# Nanobody design against a peptidase C39 domain-containing protein

The target is a peptidase C39 domain-containing protein from Escherichia coli: MSCWEQSCRVQKVMQRDRLGCGVACAAMVSGKPYGVVRQLFVDNGIGARKKRPLATNFSEMQYALALLGIESELKRWSTWDAVEGLGIVAVNNGQGTASRNWHWVVAERHTSFGVVLHDPDFDLPSFSSAPPGVHCHPFSEYQARKSWIRIVPRGSHG

The starting nanobody, numbered sequentially along its chain, is: QVQLVESGGGLVQAGDSLTLSCAASGRTLEDYTVGWFRQHPGKEREFVASIRMLTGRTYYADSVKGRFTISRDDVKNMVYLQMNSLKPEDTAVYYCAAREAEYTGRGSSPYQYWGQGTQVTVSS

This is the structural model for those sequences.
Amino acid sequence: MSCWEQSCRVQKVMQRDRLGCGVACAAMVSGKPYGVVRQLFVDNGIGARKKRPLATNFSEMQYALALLGIESELKRWSTWDAVEGLGIVAVNNGQGTASRNWHWVVAERHTSFGVVLHDPDFDLPSFSSAPPGVHCHPFSEYQARKSWIRIVPRGSHG
Amino acid sequence: QVQLVESGGGLVQAGDSLTLSCAASGRTLEDYTVGWFRQHPGKEREFVASIRMLTGRTYYADSVKGRFTISRDDVKNMVYLQMNSLKPEDTAVYYCAAREAEYTGRGSSPYQYWGQGTQVTVSS
């Protein structure tokens, strides 16, 4: 067990569907189990695609978050420094910048480790300022696309 | 329980290509990350490459990136390591290993299942 995980805003959730990164990211930011959030997607037609089930666009993700009682804001991407709290970031999925498909990750601002990326498809952590002795996936491998979803902080624990 | 058996090792010349195979039995690998490791003579095992079986997501050690390719065959429950442009420093015993891909609430699982290894020798 790593102490960096205990000081994070979210607990990491791995996707359990081939295209389930949106479900996993919504689970991480809501604190709900993957299966509960997956059922919410299904029940509300979110990611209802014949060829790419559970894949989501930005408006679908915000709709899912709203159903979970989470206020969010669509933002134009600038730099990782713009992540001051918690967000869901669209990153390249290894198919190049011209691809119309992307991968969802959760990003959070950490007091000690810069931006922490919780990638629901990869079980090594990534940090813009890595803690010593932690086996990491390189932060530089993550290339954000044009937009991201900022999670609006709640006034109190919900 | 998962049992892993490597095959495809051998003696080749520098610049050659070689494909290693990892056959799994006991369970399907869908819930696992499968990795290749290697052990050079007199050294500890080192990570080579991994693939998350559910999604096909890959990761490579810097020393092999661009030369080695890990791939999977879900139907056959197989994982492959294609090794191109082999160098004498790639000489090692290569091991296939598997770990649960799910997050346990304490971080990623250690690799729990290991094959017996297959020798790759690259002569200059």
């Amino acid at each position: 067990m790593s102490c960096w995980e205990q000081s994070c805003r979210v607990q990491k959730v791995m996707q359990r569907d081939r295209l389930g990164c949106g479900v996993a990211c919504a689970a991480m930011v809501s604190g709900k189990p993957y299966g509960v959030v997956r059922q919410l997607f299904v029940d509300n037609g979110i990611g209802a695609r014949k060829k790419r089930p559970l894949a989501t666009n930005f408006s679908e993700m915000q709709y899912a978050l709203a159903l979970l009682g989470i206020e969010s804001e669509l933002k134009r991407w600038s730099t990782w420094d713009a992540v001051e709290g918690l967000g869901i970031v669209a990153v390249n999925n290894g198919q190049g910048t011209a691809s119309r498909n992307w991968h969802w990750v959760v990003a959070e601002r950490h007091t000690s480790f810069g931006v922490v990326l919780h990638d629901p498809d990869f079980d090594l952590p990534s940090f813009s300022s890595a803690p010593p002795g932690v086996h990491c996936h390189p932060f530089s491998e993550y290339q954000a696309r044009k937009s991201w979803i900022r999670i609006v902080p709640r006034g109190s624990h919900g | 329980q998962v049992q892993l058996v490597e095959s495809g090792g051998g003696l080749v010349q520098a610049g050659d290509s070689l494909t290693l195979s990892c056959a799994a039995s006991g369970r399907t690998l869908e819930d696992y990350t499968v990795g290749w490791f290697r052990q050079h003579p007199g050294k500890e095992r080192e990570f080579v490459a991994s693939i998350r079986m559910l999604t096909g997501r890959t990761y490579y050690a810097d020393s092999v990136k661009g030369r080695f390719t890990i791939s999977r065959d879900d139907v056959k429950n197989m994982v492959y390591l294609q090794m191109n442009s082999l160098k004498p420093e790639d000489t090692a015993v290569y091991y296939c290993a598997a770990r649960e891909a799910e997050y346990t609430g304490r971080g990623s699982s250690p690799y729990q299942y290991w094959g017996q290894g297959t020798q790759v020798t690259v002569s200059s």

Every structure and outcome here is a computed prediction, not a measurement of binding.

## 1. Positions 52 and 57

Problem: What happens when the binder's CDR2 takes R to G at position 52 and R to E at position 57?

Solution: The modelled interaction gets much weaker, and no reliable pose emerges. In the template, the best design so far, R52 forms a salt bridge with target D121 and R57 with target D119. Removing both positive charges and adding a negative one probably suits this acidic loop poorly.

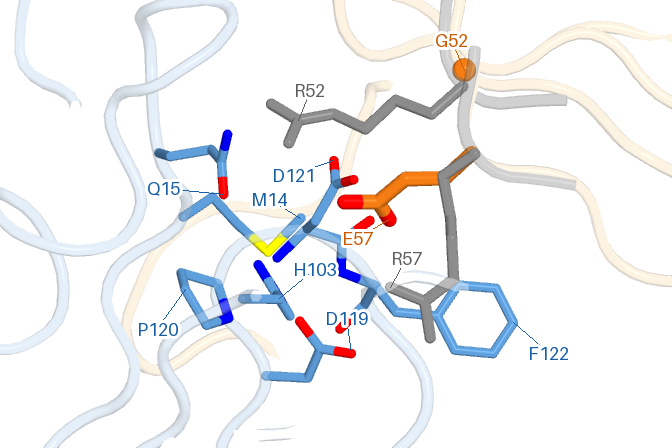
Replacements at 52 and 57 overlaid on the template's pose near target D119 and D121, with old side chains gray, new ones orange and target residues blue. Dashes in these pictures mark polar contacts in a single prediction; the text follows the consensus of the predictions, so the two can differ.

## 2. Positions 103 and 106

Problem: How does CDR3 respond to Y to T at position 103 and R to I at position 106?

Solution: The modelled interaction weakens. Y103 hydrogen-bonds to target E5 and rests against K12 and M14, whereas the smaller threonine only grazes M14. Position 106 leaves target M1 for L124 and H135, and binder R52 loses its hydrogen bond to the target's P120 backbone. Either replacement could be responsible.

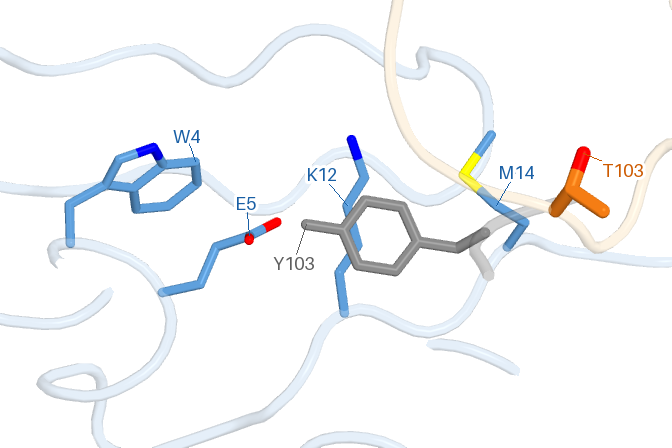
Y to T at position 103, with target E5, K12 and M14.

## 3. Positions 99 and 101

Problem: What follows from R to L at position 99 and A to F at position 101, both in CDR3?

Solution: The modelled interaction is far weaker, with no dependable placement. Leucine cannot keep the salt bridge from R99 to target D123. A101 only brushes target M14, and a large ring may not fit there.

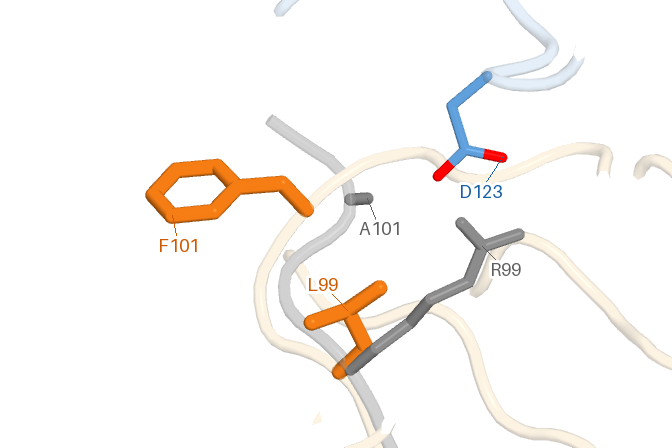
Replacements at 99 and 101 overlaid on the template's pose, with target D123.

## 4. Positions 59 and 107

Problem: What comes of Y to R at position 59 in CDR2 and G to Y at position 107 in CDR3?

Solution: The modelled interaction stays about the same, and the template is kept. Where glycine makes almost no contact, Y107 lies against target W4, K12 and D123 through P125, and hydrogen-bonds to E5 and H118. However, position 59 trades target H137 and P138 for L124, and binder Y103 loses its bond to E5. The gains and losses may cancel.

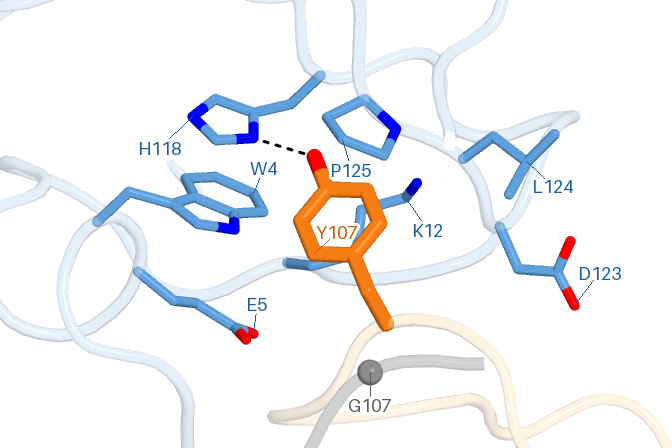
G to Y at position 107, with target W4, E5, H118 and L124.

## 5. Positions 54 and 57

Problem: How does the template fare with L to F at position 54 and R to T at position 57 in CDR2?

Solution: This candidate has a much weaker modelled interaction and an uncertain pose. L54 lies along target R16, D17 and R18, where a rigid ring may fit less well. Threonine, short and neutral, cannot reproduce the salt bridge from R57 to target D119.

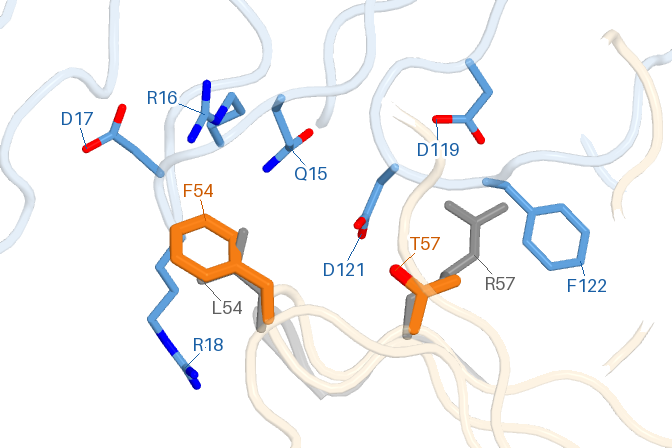
Replacements at 54 and 57 overlaid on the template's pose, with target R16, R18 and D119.

## 6. Positions 54 and 106

Problem: What is the effect of L to N at position 54 and R to N at position 106?

Solution: The modelled interaction weakens sharply, leaving the binder's placement unresolved. L54 meets target R16 through R18, and R106 meets target M1. Asparagine offers less nonpolar surface than either, which may loosen both contacts.

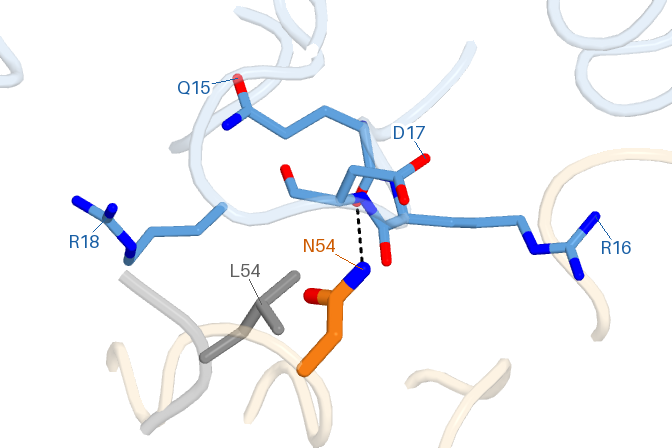
L to N at position 54, with target R16, D17 and R18.

## 7. Positions 52 and 54

Problem: Where do R to N at position 52 and L to F at position 54 lead?

Solution: The modelled interaction gets weaker, and the binder adopts a different pose. N52 hydrogen-bonds to target D121, but lacks arginine's salt bridge and its bonds to the target backbone at Q15 and P120. F54 sits against target R18 and L19, away from R16 and D17. The original pose may depend on the lost contacts.

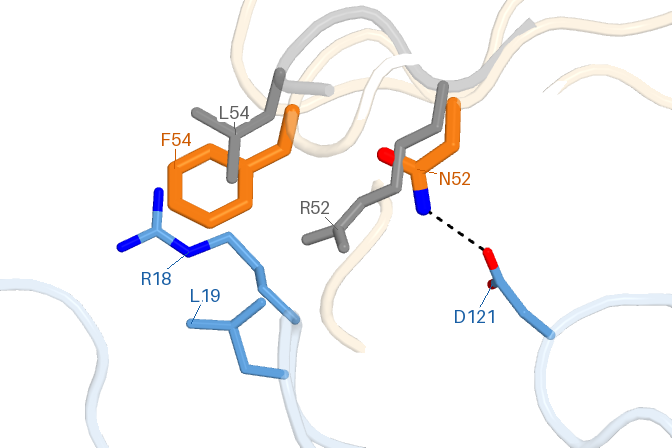
Replacements at 52 and 54, with the template overlaid on the new pose near target R18, L19 and D121.

## 8. Positions 59 and 107

Problem: What do Y to W at position 59 and G to L at position 107 do?

Solution: A weaker modelled interaction results. W59 keeps target F122 and hydrogen-bonds to H137, but leaves P138. L107 reaches target H135, while neighbouring binder S108 loses target D123. With several contacts gained as well as lost, the cause of the decline is unclear.

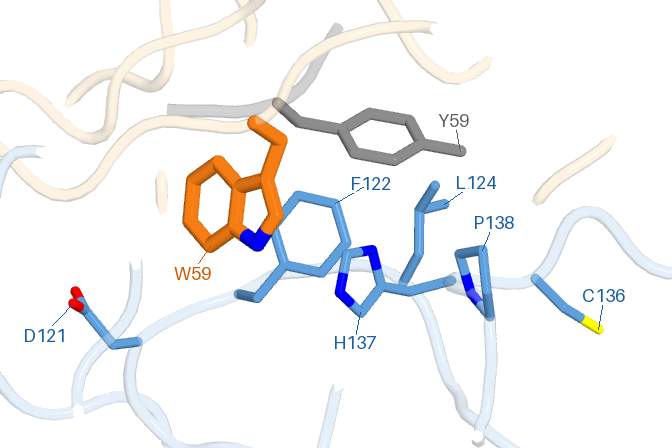
Y to W at position 59, with target F122, H137 and P138.

## 9. Positions 54 and 57

Problem: What if the template takes L to K at position 54 and R to H at position 57?

Solution: The modelled interaction becomes far weaker, without a trustworthy pose. Lysine brings positive charge to where leucine meets target R16 and R18. Histidine is shorter than arginine and mostly neutral, so it is probably a poor partner for target D119.

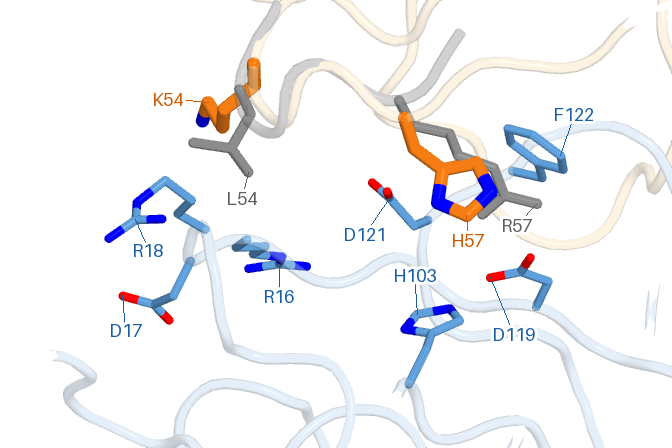
Replacements at 54 and 57, with target R16, R18 and D119.

## 10. Positions 54 and 99

Problem: What results from L to I at position 54 and R to E at position 99?

Solution: Here the modelled interaction is much weaker, and the pose is unreliable. Isoleucine keeps the nonpolar character that faces target R16 through R18, though it branches differently. The charge reversal at 99 is the likelier cause, since it turns a salt bridge with target D123 into potential repulsion, but the replacements are not tested separately.

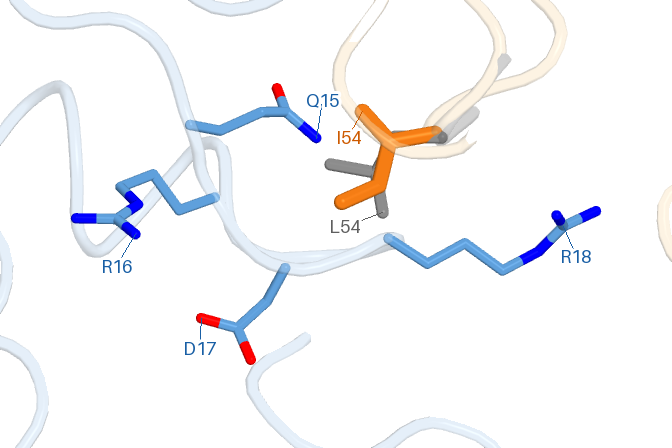
L to I at position 54 overlaid on the template's pose, with target R16, D17 and R18.

## 11. Positions 99 and 103

Problem: How do R to Y at position 99 and Y to F at position 103 affect the design?

Solution: They greatly weaken the modelled interaction, and no convincing complex forms. Tyrosine at 99 has no positive charge for target D123. Phenylalanine at 103 keeps the ring but drops the hydroxyl that can bond to target E5. The missing charge would fit the other declines at 99.

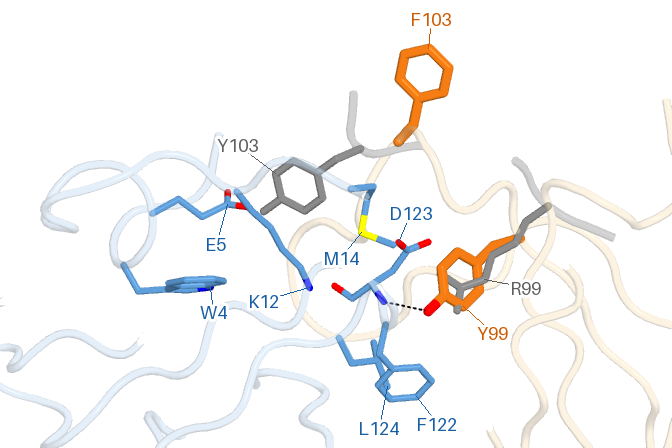
Replacements at 99 and 103, with target E5, M14 and D123.

## 12. Positions 54 and 99

Problem: What happens with L to E at position 54 and R to S at position 99?

Solution: Much weaker is the verdict on the modelled interaction, and the pose remains in doubt. Glutamate could in principle pair with target R16 or R18, but it replaces a nonpolar contact and comes near D17. Serine is probably too short to reach target D123 and cannot form a salt bridge.

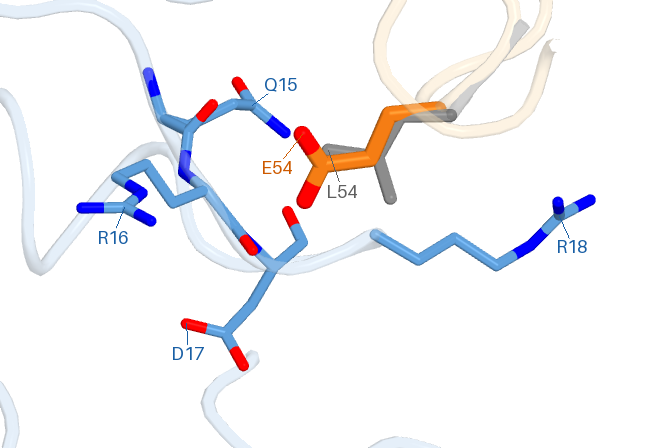
L to E at position 54 overlaid on the template's pose, with target R16, D17 and R18.

## 13. Positions 52 and 106

Problem: What follows from R to V at position 52 and R to V at position 106?

Solution: The modelled interaction gets far weaker, with no well-defined pose. Valine has neither the charge for target D121 nor the side-chain donors that R52 offers the target backbone. At 106, it may be too short to reach target M1.

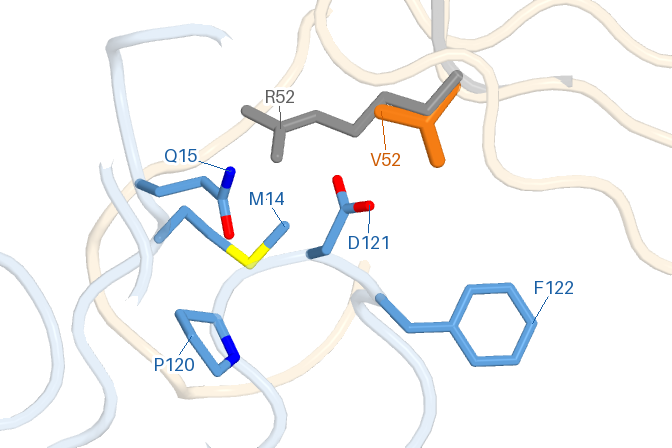
R to V at position 52 overlaid on the template's pose, with target Q15, P120 and D121.

## 14. Positions 59 and 106

Problem: What is the outcome of Y to F at position 59 and R to L at position 106?

Solution: The candidate's modelled interaction is weaker. F59 keeps target F122 but leaves H137 and P138, and both new side chains settle against target L124. The salt bridge from binder framework K65 to target E141 also disappears, as does the bond from binder Y103 to E5. These scattered losses suggest a small shift across the interface.

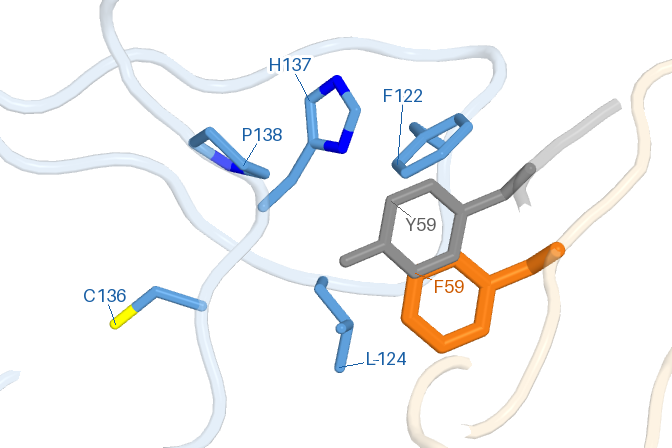
Y to F at position 59, with target F122, L124, H137 and P138.

## 15. Positions 101 and 106

Problem: How does CDR3 take A to K at position 101 and R to V at position 106?

Solution: The modelled interaction weakens greatly, and the binder cannot be placed with confidence. Lysine adds length and charge where alanine just skims target M14, while valine removes the long side chain that meets target M1. Such light contacts do not readily explain so large a decline.

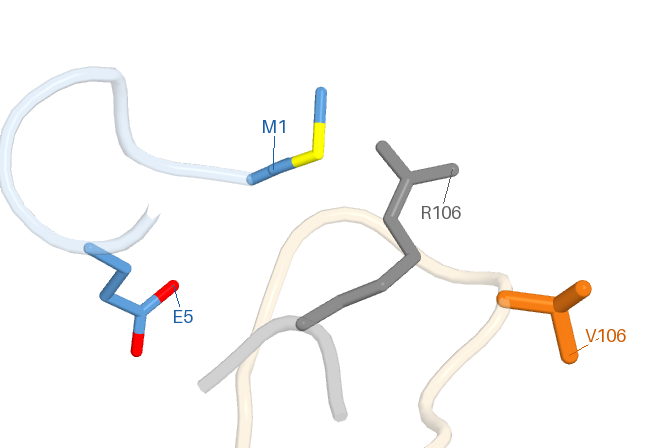
R to V at position 106 overlaid on the template's pose, with target M1 and E5.

## 16. Positions 99 and 102

Problem: What comes of R to K at position 99 and E to D at position 102 in CDR3?

Solution: The modelled interaction gets stronger, and this candidate becomes the template. K99 preserves the salt bridge with target D123. E102 only grazes target M14 and R16, but the shorter D102 forms a salt bridge with R16. Better contact with R16 plausibly helps, although lysine may contribute too.

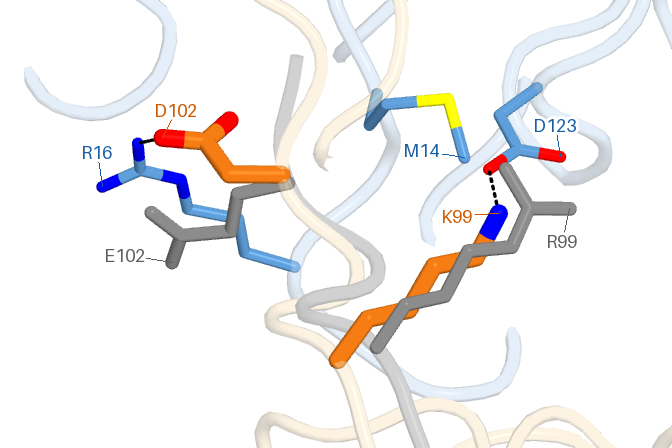
Replacements at 99 and 102, with target M14, R16 and D123.

## 17. Positions 102 and 103

Problem: With K99 in place, what do D to I at position 102 and Y to P at position 103 do?

Solution: The modelled interaction strengthens, and both replacements are carried forward. I102 exchanges the salt bridge for nonpolar contact with target M14 and R16. P103 gives up target E5, K12 and M14 but stays against D123. Binder R57 gains a hydrogen bond to target Y142, and R106 regains contact with M1. Proline may stiffen the loop while isoleucine covers M14, though neither can be credited alone.

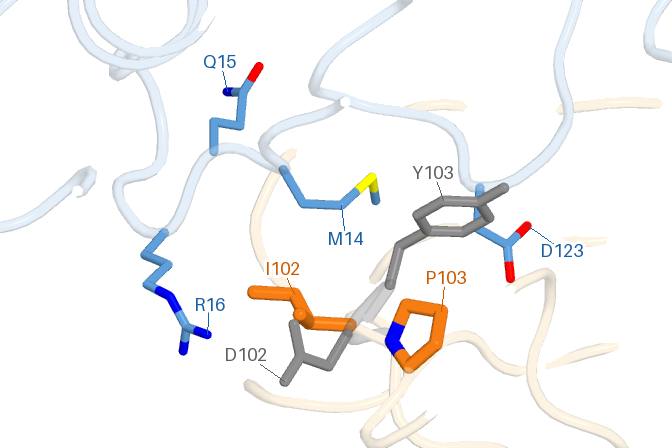
Replacements at 102 and 103, with the previous template overlaid on the new pose near target M14, R16 and D123.

## What the predictions favor

The best design, from candidate 17, has this sequence: QVQLVESGGGLVQAGDSLTLSCAASGRTLEDYTVGWFRQHPGKEREFVASIRMLTGRTYYADSVKGRFTISRDDVKNMVYLQMNSLKPEDTAVYYCAAKEAIPTGRGSSPYQYWGQGTQVTVSS

It differs from the start by K99, I102 and P103, and has a far stronger modelled interaction with a confidently predicted interface.

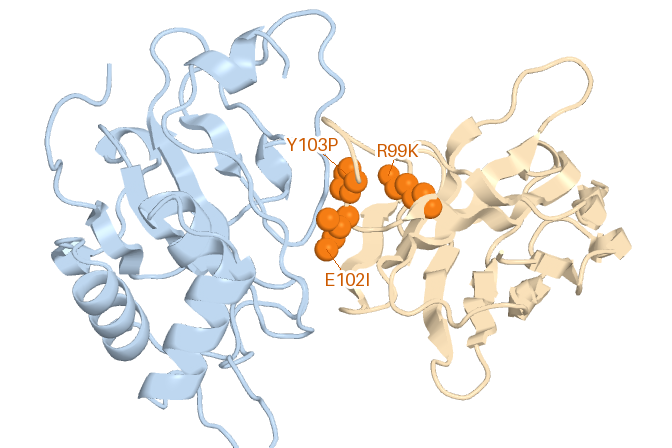
The final complex, with the target pale blue, the binder pale orange and changed side chains as orange spheres.

Because replacements always come in pairs, single-position preferences are inferences. Above all, the predictions favor positive side chains facing the target's acidic loop: binder R57 for D119, R52 for D121, and lysine or arginine at 99 for D123. Binder T55 and S108 add hydrogen bonds to that loop, and K65 pairs with target E141.

Around these, they favor leucine at binder position 54 along target R16 through R18, and tyrosine at 59 against target F122, H137 and P138. In CDR3, they favor a small residue at 101, arginine at 106 near target M1, and isoleucine at 102 against target M14 and R16 together with proline at 103. A hydrogen bond to target E5 appears dispensable, and extra bulk at binder position 107 brings no net gain in the pairs tried. The clearest thing to avoid is removing or reversing the binder's positive charge at 52, 57 or 99, since every such candidate has a weaker modelled interaction.